A nanobody for a lactococcal DUF6711 protein

The target is a DUF6711 family protein from Lactococcus lactis subsp. cremoris.

Target sequence: MCVYFYSIAPVIAQKTKLDIKWGPLSDSEVADILQRINQPFFVVIYPDPQIGRQRSKTFYAGDSTMPSYSWNDKFKAMKWENLSVNLIEK

Starting nanobody, numbered sequentially along the chain: QVQLVESGGGLVQPGGSLRLSCAASGFTISNYLTGWFRQDPGKEREFVAALTANEGYPAYADSVKGRFTISRDNAKNTLYLQMNNPKPEDTAVYYCARDSSNLLILNANTIDYWGQGTQVTVSS

Modelled complex:
Amino acid sequence: MCVYFYSIAPVIAQKTKLDIKWGPLSDSEVADILQRINQPFFVVIYPDPQIGRQRSKTFYAGDSTMPSYSWNDKFKAMKWENLSVNLIEK
Amino acid sequence: QVQLVESGGGLVQPGGSLRLSCAASGFTISNYLTGWFRQDPGKEREFVAALTANEGYPAYADSVKGRFTISRDNAKNTLYLQMNNPKPEDTAVYYCARDSSNLLILNANTIDYWGQGTQVTVSS
């Protein structure tokens, strides 16, 4: 499973925002991700370039995109595409 | 047959220390995101700490940062939680857990195997 962190920045001086996009996902992978963020707050482990290592903080989900379901020639299978989520530090 | 067996729970005084152990069998502990959750009666299980697969980077709930340390011993296939300076609000049943998919978003509902739990009581 590929996870891409495209942006890590404070929203207001003391809060982190993460924008996460995933590559092509199976049915079970999409369900797993959506179940994990289907709660008010959750802990996320992410690489933080300001400290040069992984760290964790508590987030809530802001905006997300509806993934699309289509044939993927590379995997020779139907895949969910373009799931993305904005996470905002609590 | 995956199993997680906790030990080391008990009564501890505030400011003391306690170490929980979780012996894993049926899988190699370093191949999975594993961690500790805790639960008060009538409440949902709450994240405490986890180690990532492979390199073993730790994550902690805000309420325990600086006081608890998670670690593992790959040769013994065992996960540990060192609880320093425990507070009465740390009283709970502590569960060892294996995450189903090694995703870095931590949620009790995506745990595929739980231990039976060990009671930790911090005297008030």
């Amino acid at each position: 499973m590929c996870v891409y962190f495209y942006s890590i920045a404070p929203v207001i001086a003391q809060k982190t925002k993460l924008d996460i996009k995933w590559g092509p996902l199976s049915d079970s992978e999409v369900a797993d991700i959506l179940q994990r963020i289907n709660q008010p707050f959750f802990v996320v482990i992410y690489p933080d370039p300001q400290i040069g290592r992984q760290r964790s903080k508590t987030f809530y989900a802001g905006d997300s995109t509806m993934p699309s379901y289509s044939w993927n020639d590379k995997f020779k299978a139907m895949k969910w595409e373009n799931l993305s989520v904005n996470l905002i530090e609590k | 047959q995956v199993q997680l067996v906790e030990s080391g729970g008990g009564l501890v005084q505030p400011g003391g220390s306690l170490r929980l152990s979780c012996a894993a069998s049926g899988f190699t502990i370093s191949n999975y995101l594993t961690g500790w959750f805790r639960q008060d009666p009538g409440k949902e299980r709450e994240f405490v700490a986890a180690l990532t697969a492979n390199e073993g980077y730790p994550a902690y709930a805000d309420s325990v940062k600086g006081r608890f340390t998670i670690s593992r011993d790959n040769a013994k296939n065992t996960l540990y939680l060192q609880m320093n300076n425990p507070k009465p609000e740390d009283t709970a049943v502590y569960y060892c857990a294996r995450d189903s998919s090694n995703l870095l978003i931590l949620n009790a509902n995506t745990i595929d195997y739980w231990g039976q739990g060990t009671q930790v009581t911090v005297s008030s």

All structures and effects described here are computed predictions of the binding interface, not measurements.

The first step makes two replacements in the nanobody's CDR3 loop, Leu103Ser and Asn107Ser. The starting design has no reliable placement on the target, so the old contacts are unknown. Predicted affinity increases, and this design becomes the parent, the base for further replacements. Both serines rest against target Arg36. Small polar side chains may fit well beside this helix residue, though neither can take the credit alone.

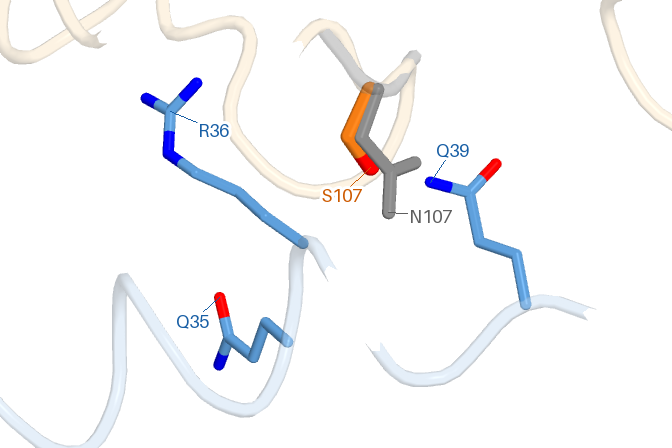
Asn107Ser near target Gln35, Arg36 and Gln39, with the old side chain gray, the new one orange and target residues blue. The close-ups each come from a single predicted structure, whose polar contacts are dashed; some don't hold up in repeat predictions, and the text doesn't count them.

Next come Ser101Thr and Leu106Gln. Ser101 hydrogen bonds to target Asp32 and Arg36, while Leu106 pairs its backbone with target Val43 and lies against Val43 and Ile45. Predicted affinity decreases sharply, and the parent stays. The variant has no dependable binding position, perhaps because glutamine is too polar for that greasy strand surface, or because threonine crowds the helix.

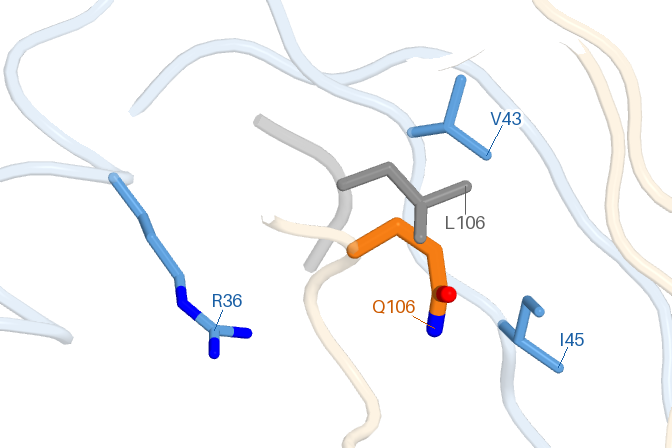
Leu106Gln with target Arg36, Val43 and Ile45.

Step three combines Ile105Gln and Thr110Tyr. Ile105 nestles among target Arg36, Ile37, Phe42 and Val44, and Thr110 touches and hydrogen bonds to the same arginine. The result is a large decrease in predicted affinity, and both are dropped. No convincing complex forms. Burying an amide in a mostly hydrophobic patch is probably costly, and tyrosine may be too bulky.

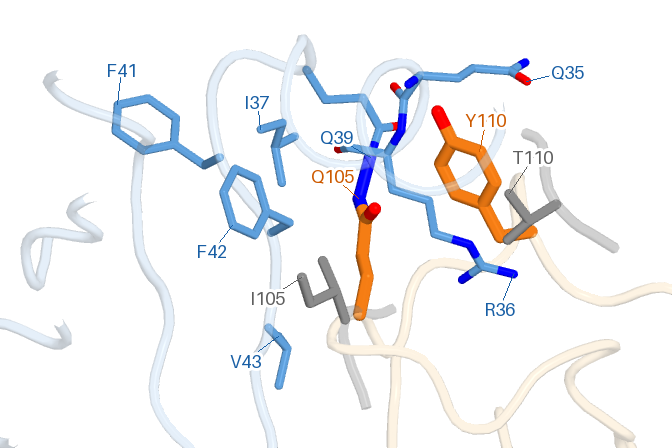
Ile105Gln and Thr110Tyr with target residues including Arg36, Ile37 and Phe42.

Leu104Gly is then paired with Thr110Ser. Leu104 meets target Ile45 through both packing and a backbone hydrogen bond, while Thr110 sits on target Arg36. Predicted affinity decreases, so the parent is unchanged. The nanobody's placement becomes uncertain. Both replacements remove nonpolar surface, and this step alone cannot say which loss matters.

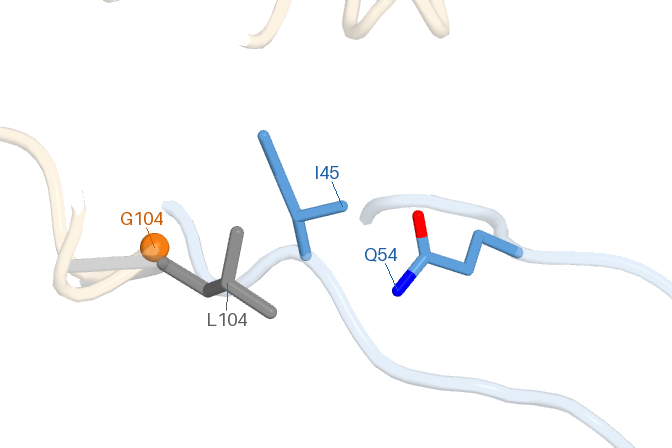
Leu104Gly beside target Ile45 and Gln54.

Step five tries Leu104Gly with Leu106Val, shortening both leucines that lie along the target strand carrying Val43 and Ile45. Predicted affinity increases greatly, and both are carried forward. The two positions lose their packing but keep their backbone hydrogen bonds. Binder Ser100 and Ser103 gain hydrogen bonds to target Arg36, and binder Asn109 gains one to target Gln39, while the nanobody's framework loses bonds from Asp62 and Lys65. Glycine's flexibility may let the loop settle more closely against the helix.

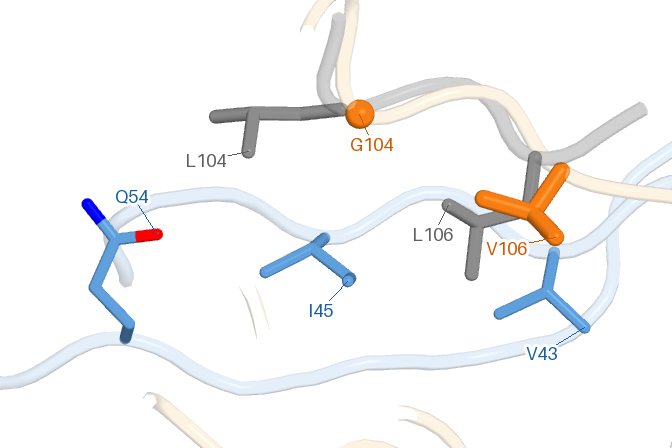
Leu104Gly and Leu106Val with target Val43, Ile45 and Gln54.

The next replacements are Tyr57Phe, in CDR2, and Ser101Leu. Tyr57 leans on target Gln54, and Ser101 bonds to target Asp32 and Arg36. Predicted affinity decreases steeply, and neither is kept. There is no clear docking position. Each replacement removes a hydroxyl, but the serine's seems the greater loss, since leucine's side chain cannot hydrogen bond to those charged neighbors.

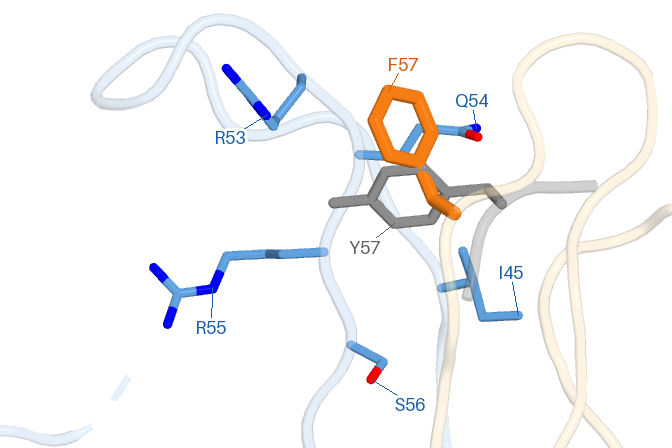
Tyr57Phe with target Ile45 and Arg53 through Ser56.

Step seven brings Leu33Ile and Ser107Tyr. Leu33, in CDR1, only grazes target Ile45, while Ser107 now hydrogen bonds to target Gln39. A large decrease in predicted affinity leaves the parent in place. The complex is too uncertain to read new contacts. A tyrosine ring may not fit where serine does, although isoleucine could also contribute.

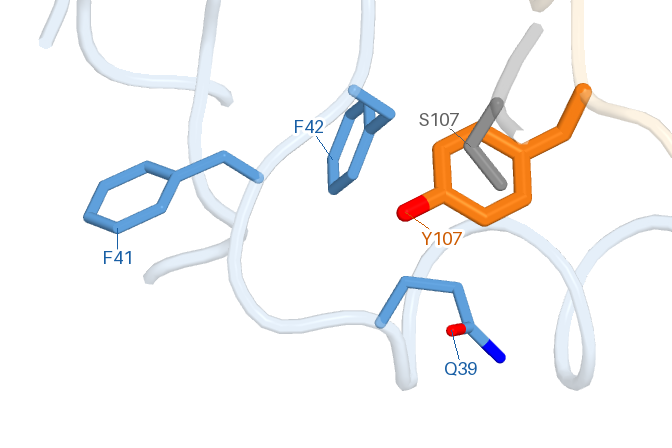
Ser107Tyr near target Gln39, Phe41 and Phe42.

Ala59Val and Ile105Phe follow. Ala59, in CDR2, touches target Ile45, and Ile105 contacts target Arg36, Ile37 and Phe42. Predicted affinity decreases markedly, and the pair is discarded. Yet both residues touch more of the target: Val59 adds Gln54, Arg55 and Ser56, and Phe105 adds Ile20, Trp22 and Val44. These contacts do not explain the loss, though the larger side chains might strain the fit.

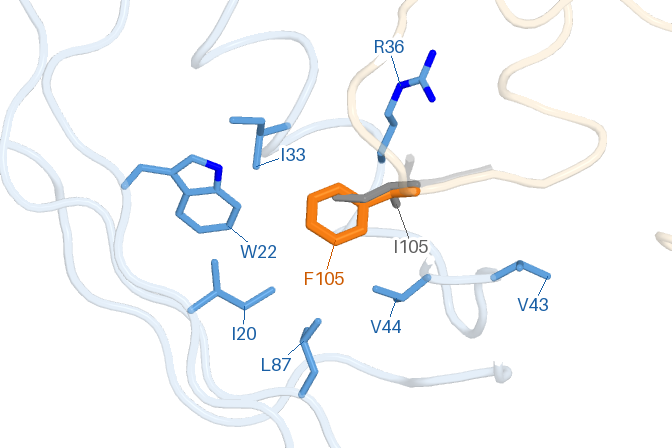
Ile105Phe among target residues including Ile20, Trp22, Arg36 and Val44.

Step nine makes Asp99Asn and Ser100Thr in CDR3. Asp99 forms a salt bridge with target Arg36, and Ser100 hydrogen bonds to it. Predicted affinity decreases strongly, so the parent stands. The variant finds no trustworthy position. Asparagine keeps aspartate's shape without its charge, making the salt bridge a likely cause, though threonine's extra methyl may also interfere.

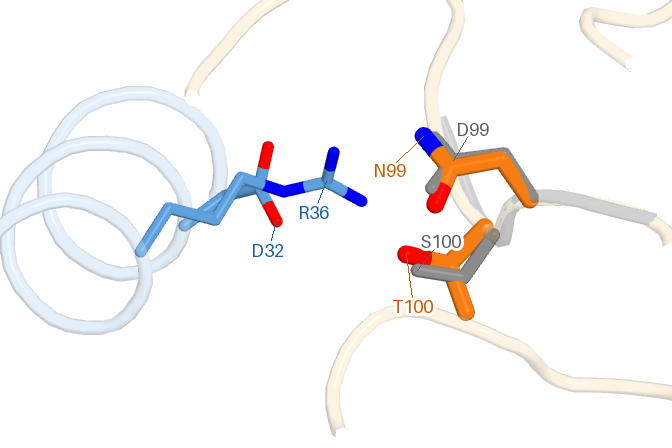
Asp99Asn and Ser100Thr, laid onto the parent's pose, with target Asp32 and Arg36.

Val106Leu is tested alone, at a position that holds target Val43 only through its backbone. Predicted affinity increases, and leucine returns to the parent. It again covers target Val43 and Ile45, probably thanks to its longer reach. Binder Asp62 also gains a salt bridge with target Lys57, and binder Ile105 reaches target Trp22. This design differs from the step one parent only by Leu104Gly, so glycine accounts for the advance since then. It differs from the step four variant only at binder position 110, which pins that loss on Thr110Ser.

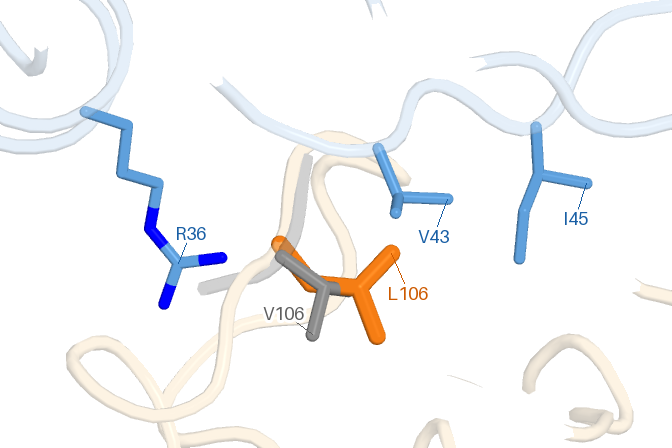
Val106Leu with target Arg36, Val43 and Ile45.

Step eleven pairs Thr52Ala with Gly104Asn. Thr52, in CDR2, brushes target Ile45, and Gly104 bonds to that residue's backbone. Predicted affinity decreases, and the parent is retained. Ala52 has no lasting contact, while Asn104 keeps the backbone bond, adds contacts with target Ile45 and hydrogen bonds to target Tyr6. However, binder Asp62 loses its salt bridge, and binder Ser103 trades its hydrogen bond to target Arg36 for packing. A side chain at 104 may shift the loop, which would also fit leucine faring worse than glycine.

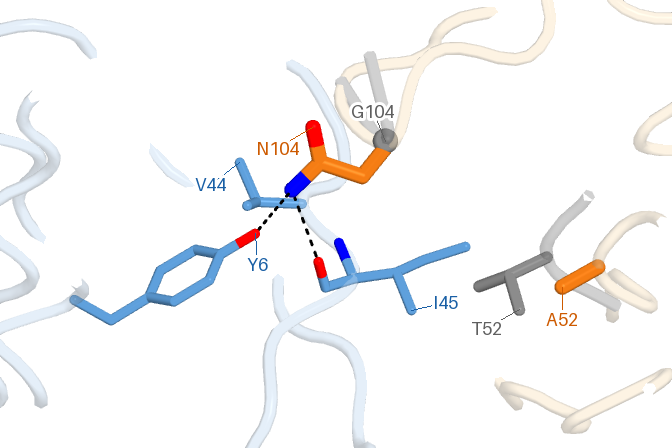
Gly104Asn and Thr52Ala with target Tyr6, Val44 and Ile45.

Then come Ala53Ser and Thr110Ser. Ala53, in CDR2, has no consistent target partner, and Thr110 rests against target Arg36. Predicted affinity decreases substantially, and both are set aside. As in step four, the binding position becomes unclear, suggesting that threonine's methyl group helps support the loop against the arginine.

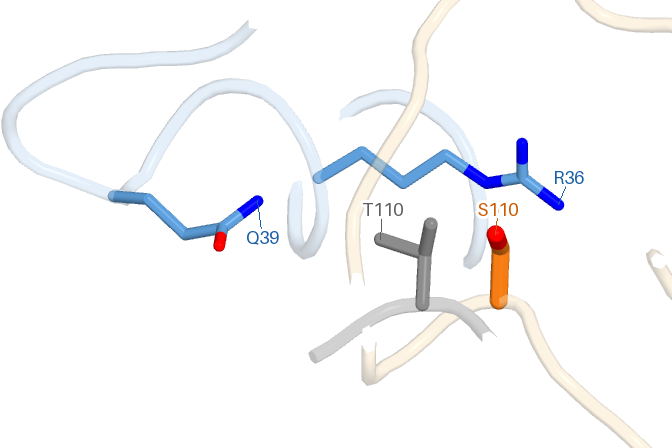
Thr110Ser beside target Arg36 and Gln39.

Step thirteen introduces Leu33Tyr and Tyr57Lys. Leu33 just reaches target Ile45, and Tyr57 lies against target Gln54. Predicted affinity increases, making this the new parent. Tyr33 packs against target Ile45, while binder Lys57 keeps the contact with target Gln54 and binder Thr52 joins it. The aromatic ring plausibly fills a gap that leucine leaves, but its effect cannot be separated from the lysine's.

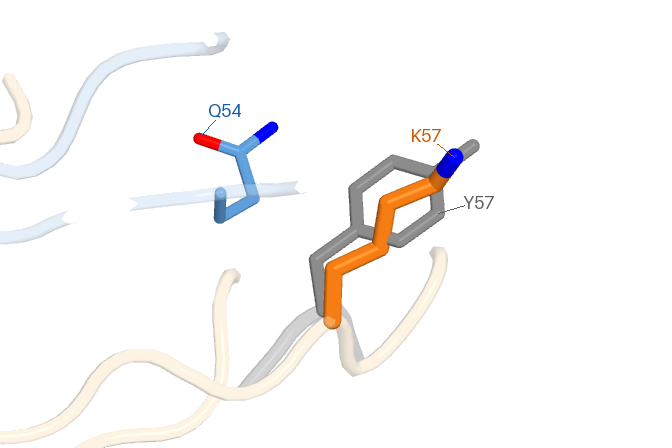
Tyr57Lys beside target Gln54.

Asp99Leu and Asn102Pro come next. Asp99 makes the salt bridge to target Arg36, whereas Asn102 has no stable contact. Predicted affinity decreases sharply, and neither is adopted. No reliable complex emerges. Both tested replacements of Asp99 remove its charge, which points to the salt bridge, although proline could also distort CDR3.

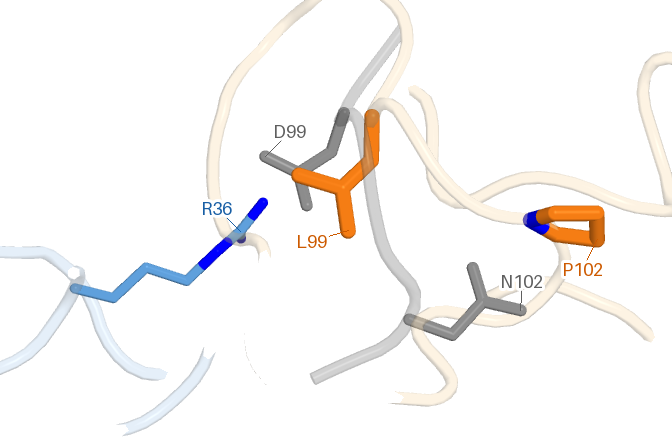
Asp99Leu and Asn102Pro, laid onto the parent's pose, with target Arg36.

Step fifteen combines Ile105Gln and Leu106Trp. Ile105 sits among target Trp22, Arg36, Ile37 and Phe42, and Leu106 covers target Val43 and Ile45. There is a large decrease in predicted affinity, and the parent holds. The variant cannot be placed with confidence. Glutamine again seems ill suited to the hydrophobic patch, and tryptophan may be too large to lie along the strand.

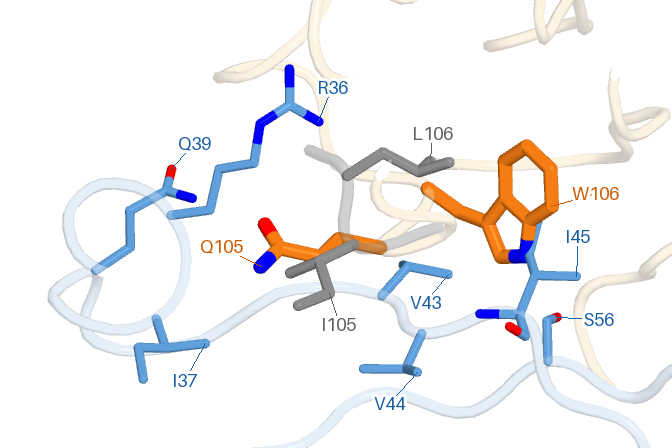
Ile105Gln and Leu106Trp, laid onto the parent's pose, with target residues including Arg36, Ile37, Val43 and Ile45.

Ser103Leu and Thr110Ala alter two neighbors of target Arg36: Ser103 hydrogen bonds to it and Thr110 presses against it. Predicted affinity decreases greatly, and both are dropped. The new residues still touch the arginine, but leucine lacks the bonding hydroxyl. Binder Asn109 gains bonds to target Gln35, while binder Thr52 and Lys57 leave target Gln54 and binder Phe47 leaves target Ser56. The nanobody may be tilting away from that strand.

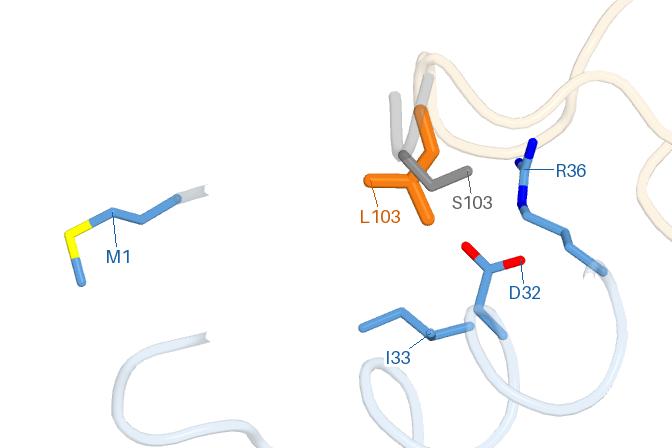
Ser103Leu with target Met1, Asp32, Ile33 and Arg36.

The best design overall is the one from step thirteen. It carries Leu33Tyr, Tyr57Lys, Leu103Ser, Leu104Gly and Asn107Ser, with a confidently modelled interface and far higher predicted affinity than the start.

Final sequence: QVQLVESGGGLVQPGGSLRLSCAASGFTISNYYTGWFRQDPGKEREFVAALTANEGKPAYADSVKGRFTISRDNAKNTLYLQMNNPKPEDTAVYYCARDSSNSGILSANTIDYWGQGTQVTVSS

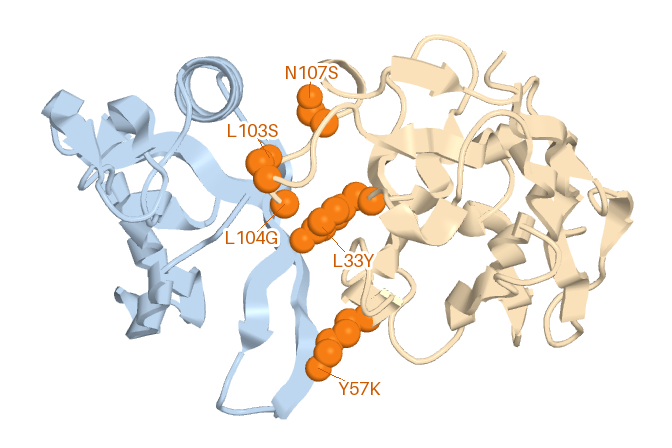
The whole final complex, with the target pale blue, the nanobody pale orange and side chains that differ from the start as orange spheres.

The predictions favor a binder whose CDR3 surrounds target Arg36 with a negative charge at 99, serines at 100, 101 and 103, and threonine at 110. The same loop pairs its backbone with target Val43 and Ile45, doing best with glycine at 104 and leucine at 106. Between them, isoleucine at 105 suits the hydrophobic patch of target Trp22, Ile37 and Phe42. Small polar residues at binder 107 and 109 engage target Gln39. Outside CDR3, binder Tyr33 and Ala59 cover target Ile45, binder Thr52 and Lys57 meet target Gln54, and binder Asp62 pairs with target Lys57.

Most replacements come in pairs, so individual preferences are tentative. Still, the predictions disfavor removing the charge at binder 99, enlarging the loop's serines, replacing Thr110, or putting polar or aromatic side chains at 105 and 106. They favor side chains sized to fit, even over larger ones that touch more of the target.